Side chain choices for a nanobody against ribosomal protein uL24

The site on the bacterial large ribosomal subunit protein uL24 poses a problem of mixed chemistry. Its strands and loops set small nonpolar patches among acidic and basic side chains, so a binder must cover the patches while leaving charges and backbone groups with either a partner or access to water. All structures and binding outcomes here are computed by a model that predicts structure; none is measured experimentally.

Target sequence: MELRTGDEVKVIRGKDAGKQSRVAHVFPGKGKIIVEGVATAKRHTKPRGQTMQGGIIDKDMPIDASNVMIVCPACGPTRIGHKFDADRHKRRVCSKCGGDL

Starting nanobody (VHH) sequence: EVQLVESGGGVVQPGGSLRLSCAASGFTISDYLMSWVRQAPGKGPEWVSRIGNFGGYTYYADSVKGRFTISRDNSKNTLYLQMNSLRPEDTALYYCARWDYDLGSYDSSSQGTLVTVSS

Modelled complex:
Amino acid sequence: MELRTGDEVKVIRGKDAGKQSRVAHVFPGKGKIIVEGVATAKRHTKPRGQTMQGGIIDKDMPIDASNVMIVCPACGPTRIGHKFDADRHKRRVCSKCGGDL
Amino acid sequence: EVQLVESGGGVVQPGGSLRLSCAASGFTISDYLMSWVRQAPGKGPEWVSRIGNFGGYTYYADSVKGRFTISRDNSKNTLYLQMNSLRPEDTALYYCARWDYDLGSYDSSSQGTLVTVSS
């Protein structure tokens, strides 16, 4: 999974296409992410422990990571490229301008 | 270890306001969805509000919409609840809770601060 929590992304598919927001959580083994304010649904919840009464709450549901593009500050939606720094560590860069992501 | 410590509770008249704070330690609050929960005397816990990791999206129970405002200051590792137009039925123990996205449940909470709304 190339996407990380905190990445600015634009939704490119589905009813939320065009929305731009930040990645709240990544499920790397499942190829899914949560993006704040995207795929929001009302869900019935059962009581769990001492912290929640049952009822309907708004949840941002997991979406497929392929439904978004990372947003470069300079270029807008872009593909993730890679460069090696002086320590030979791989870092993510914008494929258009080479800027850090 | 992980700790959440709340403050700001007290006694207030109907129509009054209070601001609750929840200071986090042992973890970085910006990695988590945070919530306020309350428990009135003789009732089970009631979800009040939740706020996304970066503060851009907020959600409220119908019973508090328009009166309560959740906020966070990630630089201070602190969560807030501004409670306005308080009513006697808002009387409860209020606590904050951290959501674990992988578990799909709350995994830590504060002990709670009492809010009493009475004339």

Numbering runs sequentially along each chain and follows no antibody scheme. In the starting model, binder N53, F54 and Y57 gather around target E36, while binder Y101 and D102 meet target H25. From the nanobody's framework, P45 rests on target T51 and M52, and W47 on target I57. Every substitution is made in the binder.

1. L103T changes a residue in CDR3, the third binding loop, that has no stable contact with the target. Predicted affinity is essentially unchanged, and the starting design stays. The threonine only grazes target R48. Elsewhere, binder R50 and W99 settle against target I57 and T45, respectively, without evident benefit.

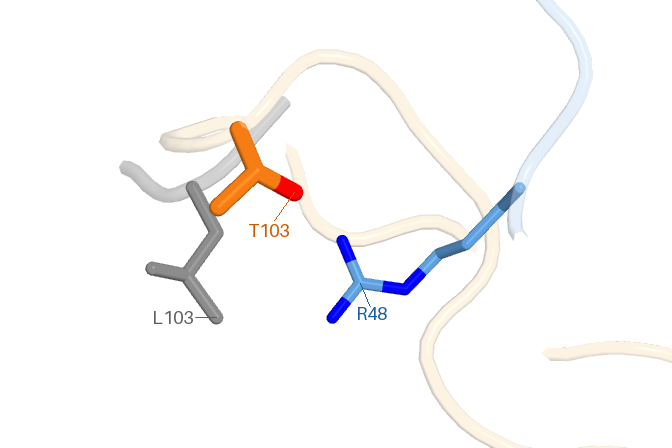
L103T near target R48, with the old side chain gray, the new one orange and target residues blue. In every panel, a dashed line is a polar contact in that particular model; the text follows the consensus of the predictions, so the two can differ.

2. F54N replaces a CDR2 ring that lies against target G6, R22 and E36, at a position whose backbone hydrogen bonds to E36. The variant is predicted to bind worse than the start. Asparagine makes only glancing contacts and loses the backbone bond, which suggests that a small polar amide cannot fill the ring's place.

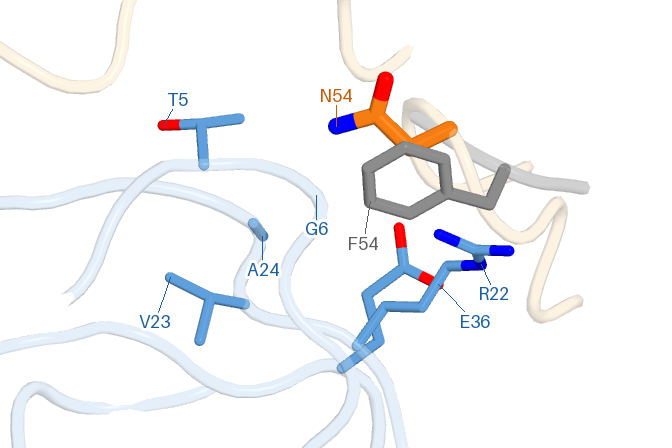
F54N among target T5, G6, R22, V23 and E36.

3. F54Y adds a hydroxyl to that same ring, and Y101T shortens a CDR3 side chain resting on target H25 and I34. Predicted affinity falls far below that of the start. The model finds no reliable placement for the binder, so there are no contacts to interpret, and either substitution could be responsible.

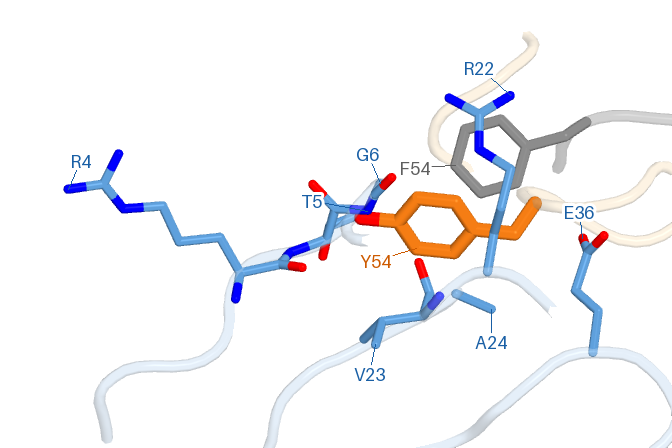
F54Y, laid onto the earlier design's pose, with target G6, R22 and E36.

4. G104E and S105E put acids at neighboring CDR3 positions that make no lasting target contact. This variant comes out ahead in the prediction and becomes the best design so far. E104 forms a salt bridge with target K59, and E105 with target R48. The glutamates probably help by reaching positive charges that glycine and serine leave unpaired, though their separate shares are unknown.

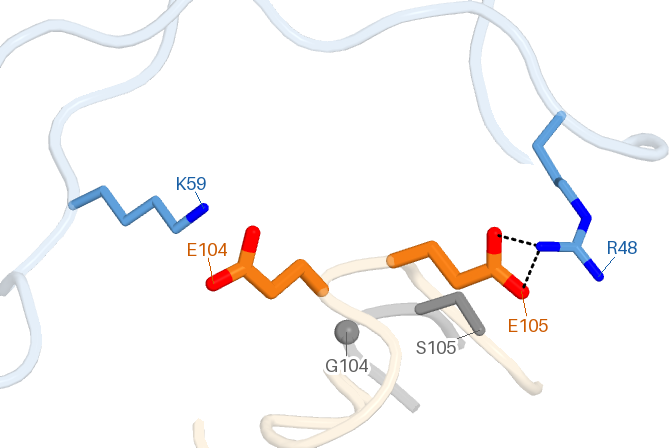
G104E and S105E with target R48 and K59.

5. With both glutamates in place, Y57F removes the hydroxyl from a ring lying on target E36 and G37, and Y101H puts a smaller ring where tyrosine meets target H25 and I34. Predicted affinity decreases sharply, and the pair is dropped. Both new residues keep the old partners, and F57 also reaches target S21, so the contacts do not explain the loss.

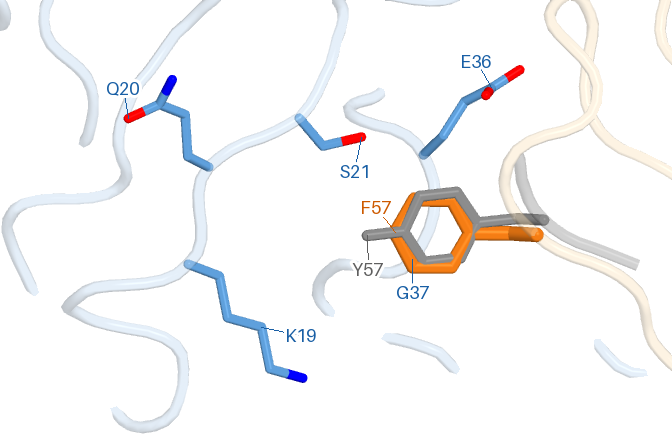
Y57F beside target S21, E36 and G37.

6. G56L adds a branched side chain to a CDR2 position that only brushes target E36. The variant is predicted to bind better, and L56 is carried forward. The leucine lies against target R22 and E36, and the backbones of binder L56 and Y57 both gain hydrogen bonds to E36. Covering the carbon stems of these charged residues and securing the loop plausibly outweighs what is lost: binder F54's packing against E36 and binder Y95's hydrogen bond to target T51.

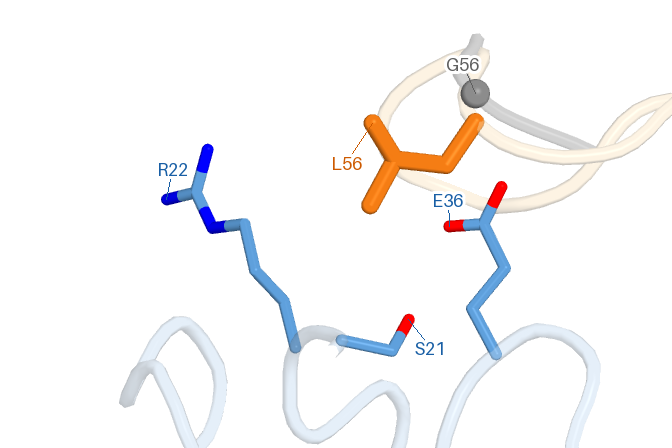
G56L with target S21, R22 and E36.

7. F54V shrinks the side chain on target G6 and R22, while Y57W enlarges the one on target E36 and G37. In the prediction, the pair comes out far behind the best design so far. V54 touches target R22, A24 and E36 but leaves G6, and W57 lacks the backbone bond to E36. Binder P45, R50 and L56 also lose packing, hinting at a wider shift that cannot be assigned to either change alone.

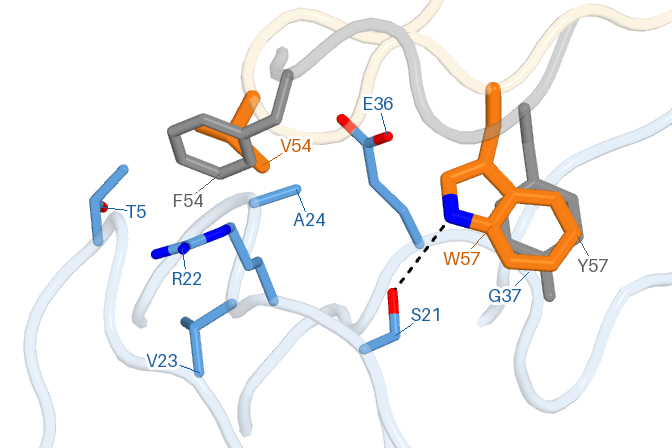
F54V and Y57W with target R22, A24, E36 and G37.

8. Y106R exchanges a CDR3 ring resting on target T51 for a positively charged side chain. A large decrease in predicted affinity follows, so tyrosine stays. The arginine merely skims target T45 and R48. Lost packing is a likely cost, perhaps compounded by repulsion from R48.

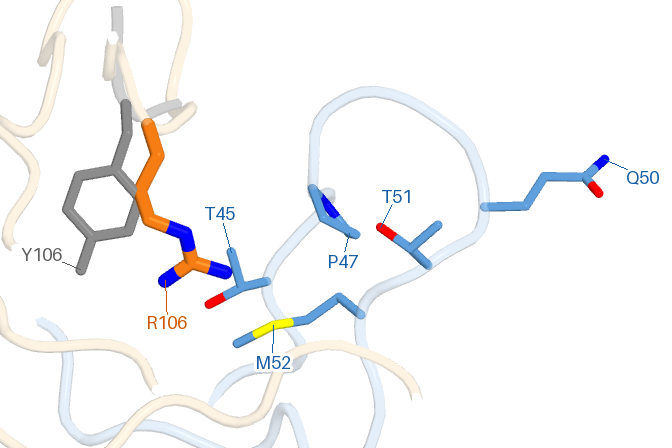
Y106R near target T45, T51 and M52.

9. I29F enlarges a CDR1 residue with no regular target contact, and Y57G removes the ring that covers target E36 and G37. Predicted affinity increases, and both substitutions join the best design so far. F29 still makes no steady contact, while G57 keeps the backbone bond to E36. Binder F54 regains its packing on E36 and Y101 reaches target A24, although binder K65 now sits near the like charge of target K42. Glycine may let the loop settle more closely, but an indirect effect of F29 is also possible.

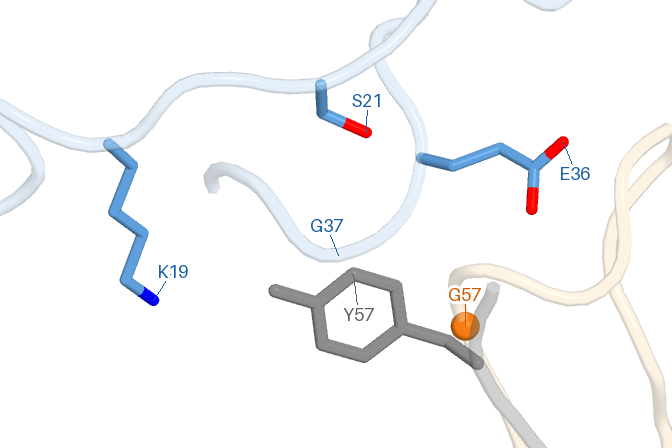
Y57G beside target S21, E36 and G37.

10. D102E lengthens an acid that hydrogen bonds to target H25, and L103E charges a position with no consistent partner. The prediction puts this variant level with the best design so far, and it is not adopted. E102 keeps the bond and adds packing on target H25 and F27, while E103 scarcely reaches target R48. Extra contact need not bring a predicted gain.

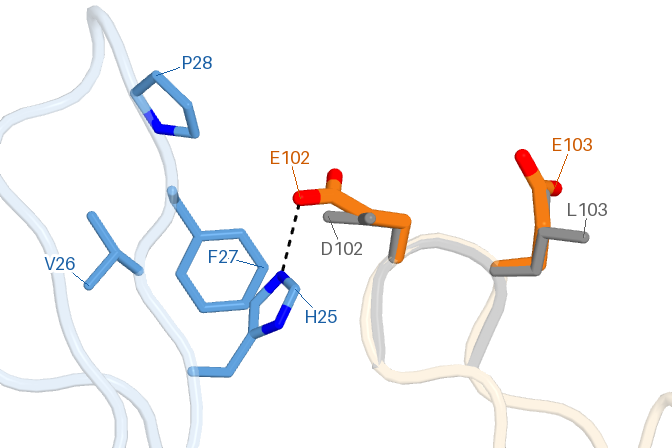
D102E and L103E with target H25 and F27.

11. G52R places a long cation where glycine lightly touches target E36, and E104Y replaces the acid paired with target K59. The variant is predicted to bind far worse and is set aside. No dependable bound arrangement emerges. Crowding at position 52 and loss of the salt bridge are both plausible causes, but neither is tested alone.

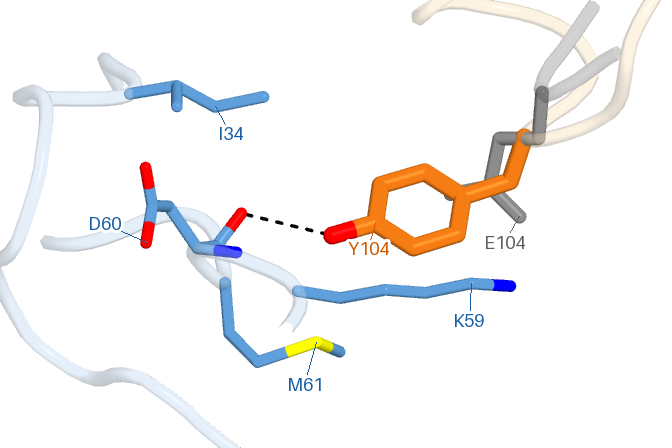
E104Y with target I34, K59, D60 and M61.

12. Y101H alters the ring on target A24, H25 and I34, and Y106V trims the one now resting on target M52. Predicted affinity holds about steady, so both tyrosines remain. H101 still meets H25 and I34, V106 still meets M52, and binder W99 and D102 gain packing on target I57 and H25. Smaller residues seem adequate here when the main packing survives. This casts suspicion on Y57F in variant 5, although the surrounding sequence differs.

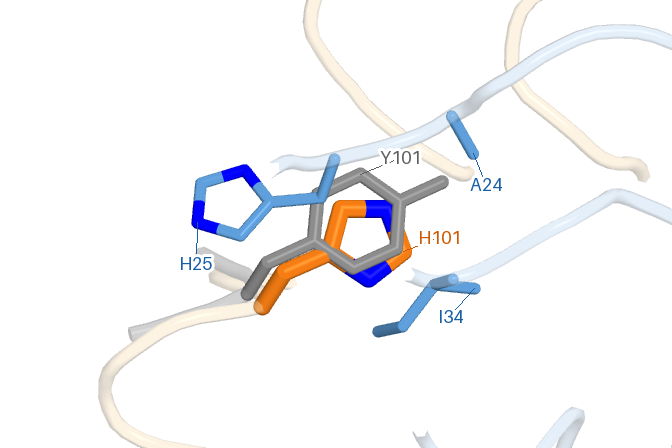
Y101H against target A24, H25 and I34.

13. N53E replaces an amide that sits on target A24 and hydrogen bonds to its backbone, while F54V removes the ring on target G6, R22 and E36. The variant comes out far behind in the prediction, with no trustworthy pose. Glutamate's side chain cannot donate a hydrogen bond as asparagine's can, and it might repel E36, but its effect cannot be separated from the valine's.

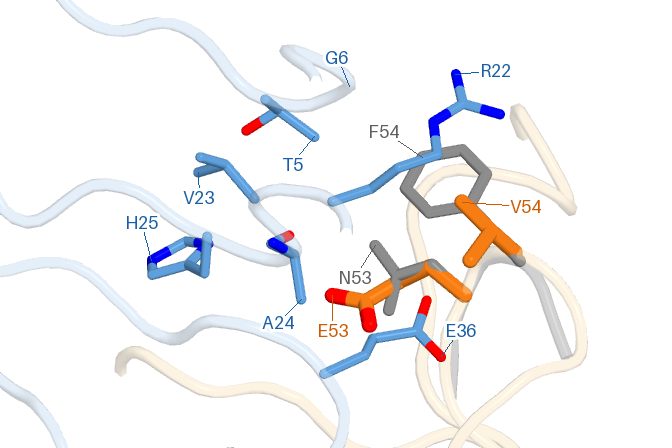
N53E and F54V, laid onto the earlier design's pose, with target G6, R22, A24 and E36.

14. D31Y enlarges a CDR1 residue at the fringe of target T5 and A24, and F54V again takes the ring off target G6, R22 and E36. Predicted affinity decreases, and neither is kept. Y31 now leans on T5, but V54 retains only the R22 packing and the backbone bond to E36. The new contact apparently fails to make up for the surface left uncovered.

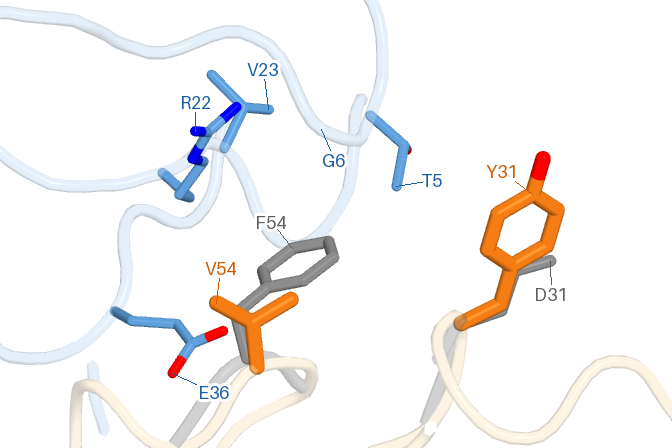
D31Y and F54V with target T5, G6, R22 and E36.

15. F54L, on its own, swaps the ring over target G6, R22 and E36 for an aliphatic side chain. It is predicted to bind much worse than the best design so far. Leucine keeps the backbone bond but packs only against R22, and binder L56 and Y101 lose their hold on target S21 and A24. Nonpolar character alone seems insufficient; the ring's flat shape probably matters.

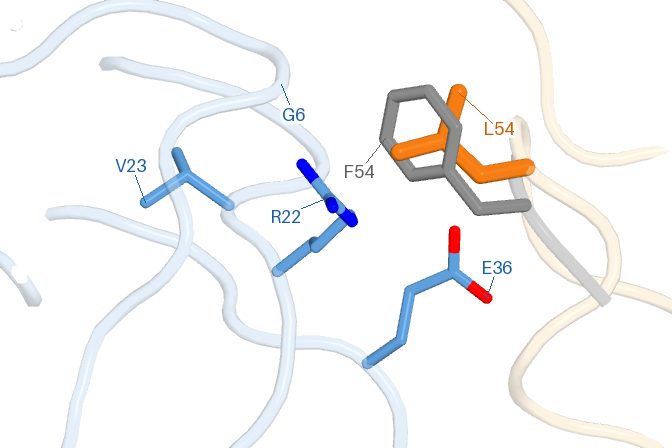
F54L among target G6, R22, V23 and E36.

16. F54M puts a flexible chain in place of that ring, and G55R replaces a glycine in faint contact with target E36. Predicted affinity drops steeply, and the pair is discarded. Methionine reaches the same partners as phenylalanine, R55 remains peripheral, and binder Y101 slips off target A24. These contacts explain little of so large a loss, which may reflect methionine's flexibility or the loop's need for glycine.

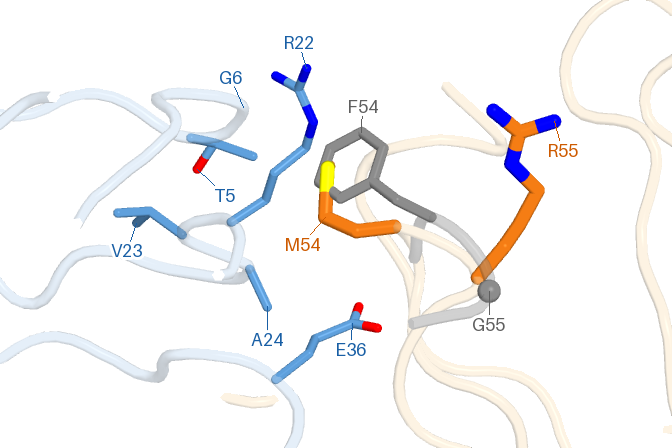
F54M and G55R with target G6, R22, A24 and E36.

17. F54S and Y101S replace the ring on target G6, R22 and E36 and the ring on target A24, H25 and I34. The prediction places this variant far behind the best design so far. The model cannot position it with confidence, plausibly because serine is too small and polar to cover these patches.

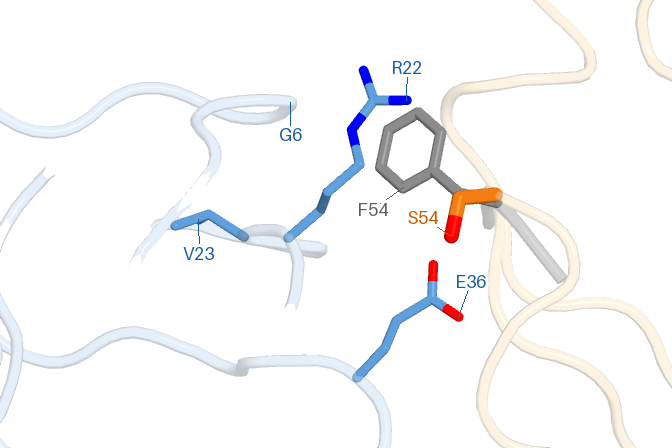
F54S, laid onto the earlier design's pose, with target G6, R22 and E36.

The best design overall is variant 9, which carries I29F, G56L, Y57G, G104E and S105E. It is predicted to bind far better than the start, and its interface is modelled with confidence.

Final sequence: EVQLVESGGGVVQPGGSLRLSCAASGFTFSDYLMSWVRQAPGKGPEWVSRIGNFGLGTYYADSVKGRFTISRDNSKNTLYLQMNSLRPEDTALYYCARWDYDLEEYDSSSQGTLVTVSS

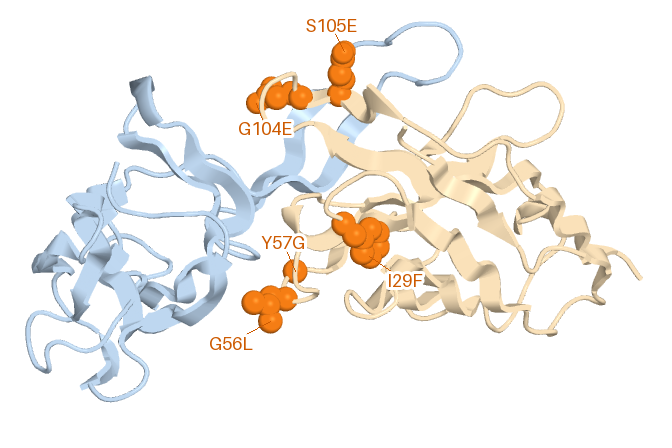
The final complex, with the target pale blue, the binder pale orange and side chains that differ from the start as orange spheres.

The predictions favor a CDR2 whose backbone hydrogen bonds to target E36, with asparagine at binder position 53 bonding to target A24, phenylalanine at 54 covering target G6, R22 and E36, and leucine at 56 extending that cover. Position 57 needs no side chain, at least alongside F29. Around this loop, binder P45, W47, R50 and Y59 engage the target stretch from T51 to D60, though no variant tests them.

In CDR3, the predictions favor glutamates at 104 and 105, facing target K59 and R48. They accept either acid at 102 beside target H25, and show little preference at 103. Tyrosines suit 101 and 106, where histidine and valine together do about as well. The changes to avoid are arginine at 106 and replacement of F54, since every variant lacking that phenylalanine is predicted to bind worse. Charged residues at 52, 53 or 55, and phenylalanine or tryptophan at 57, also deserve caution, though that evidence comes only from paired substitutions.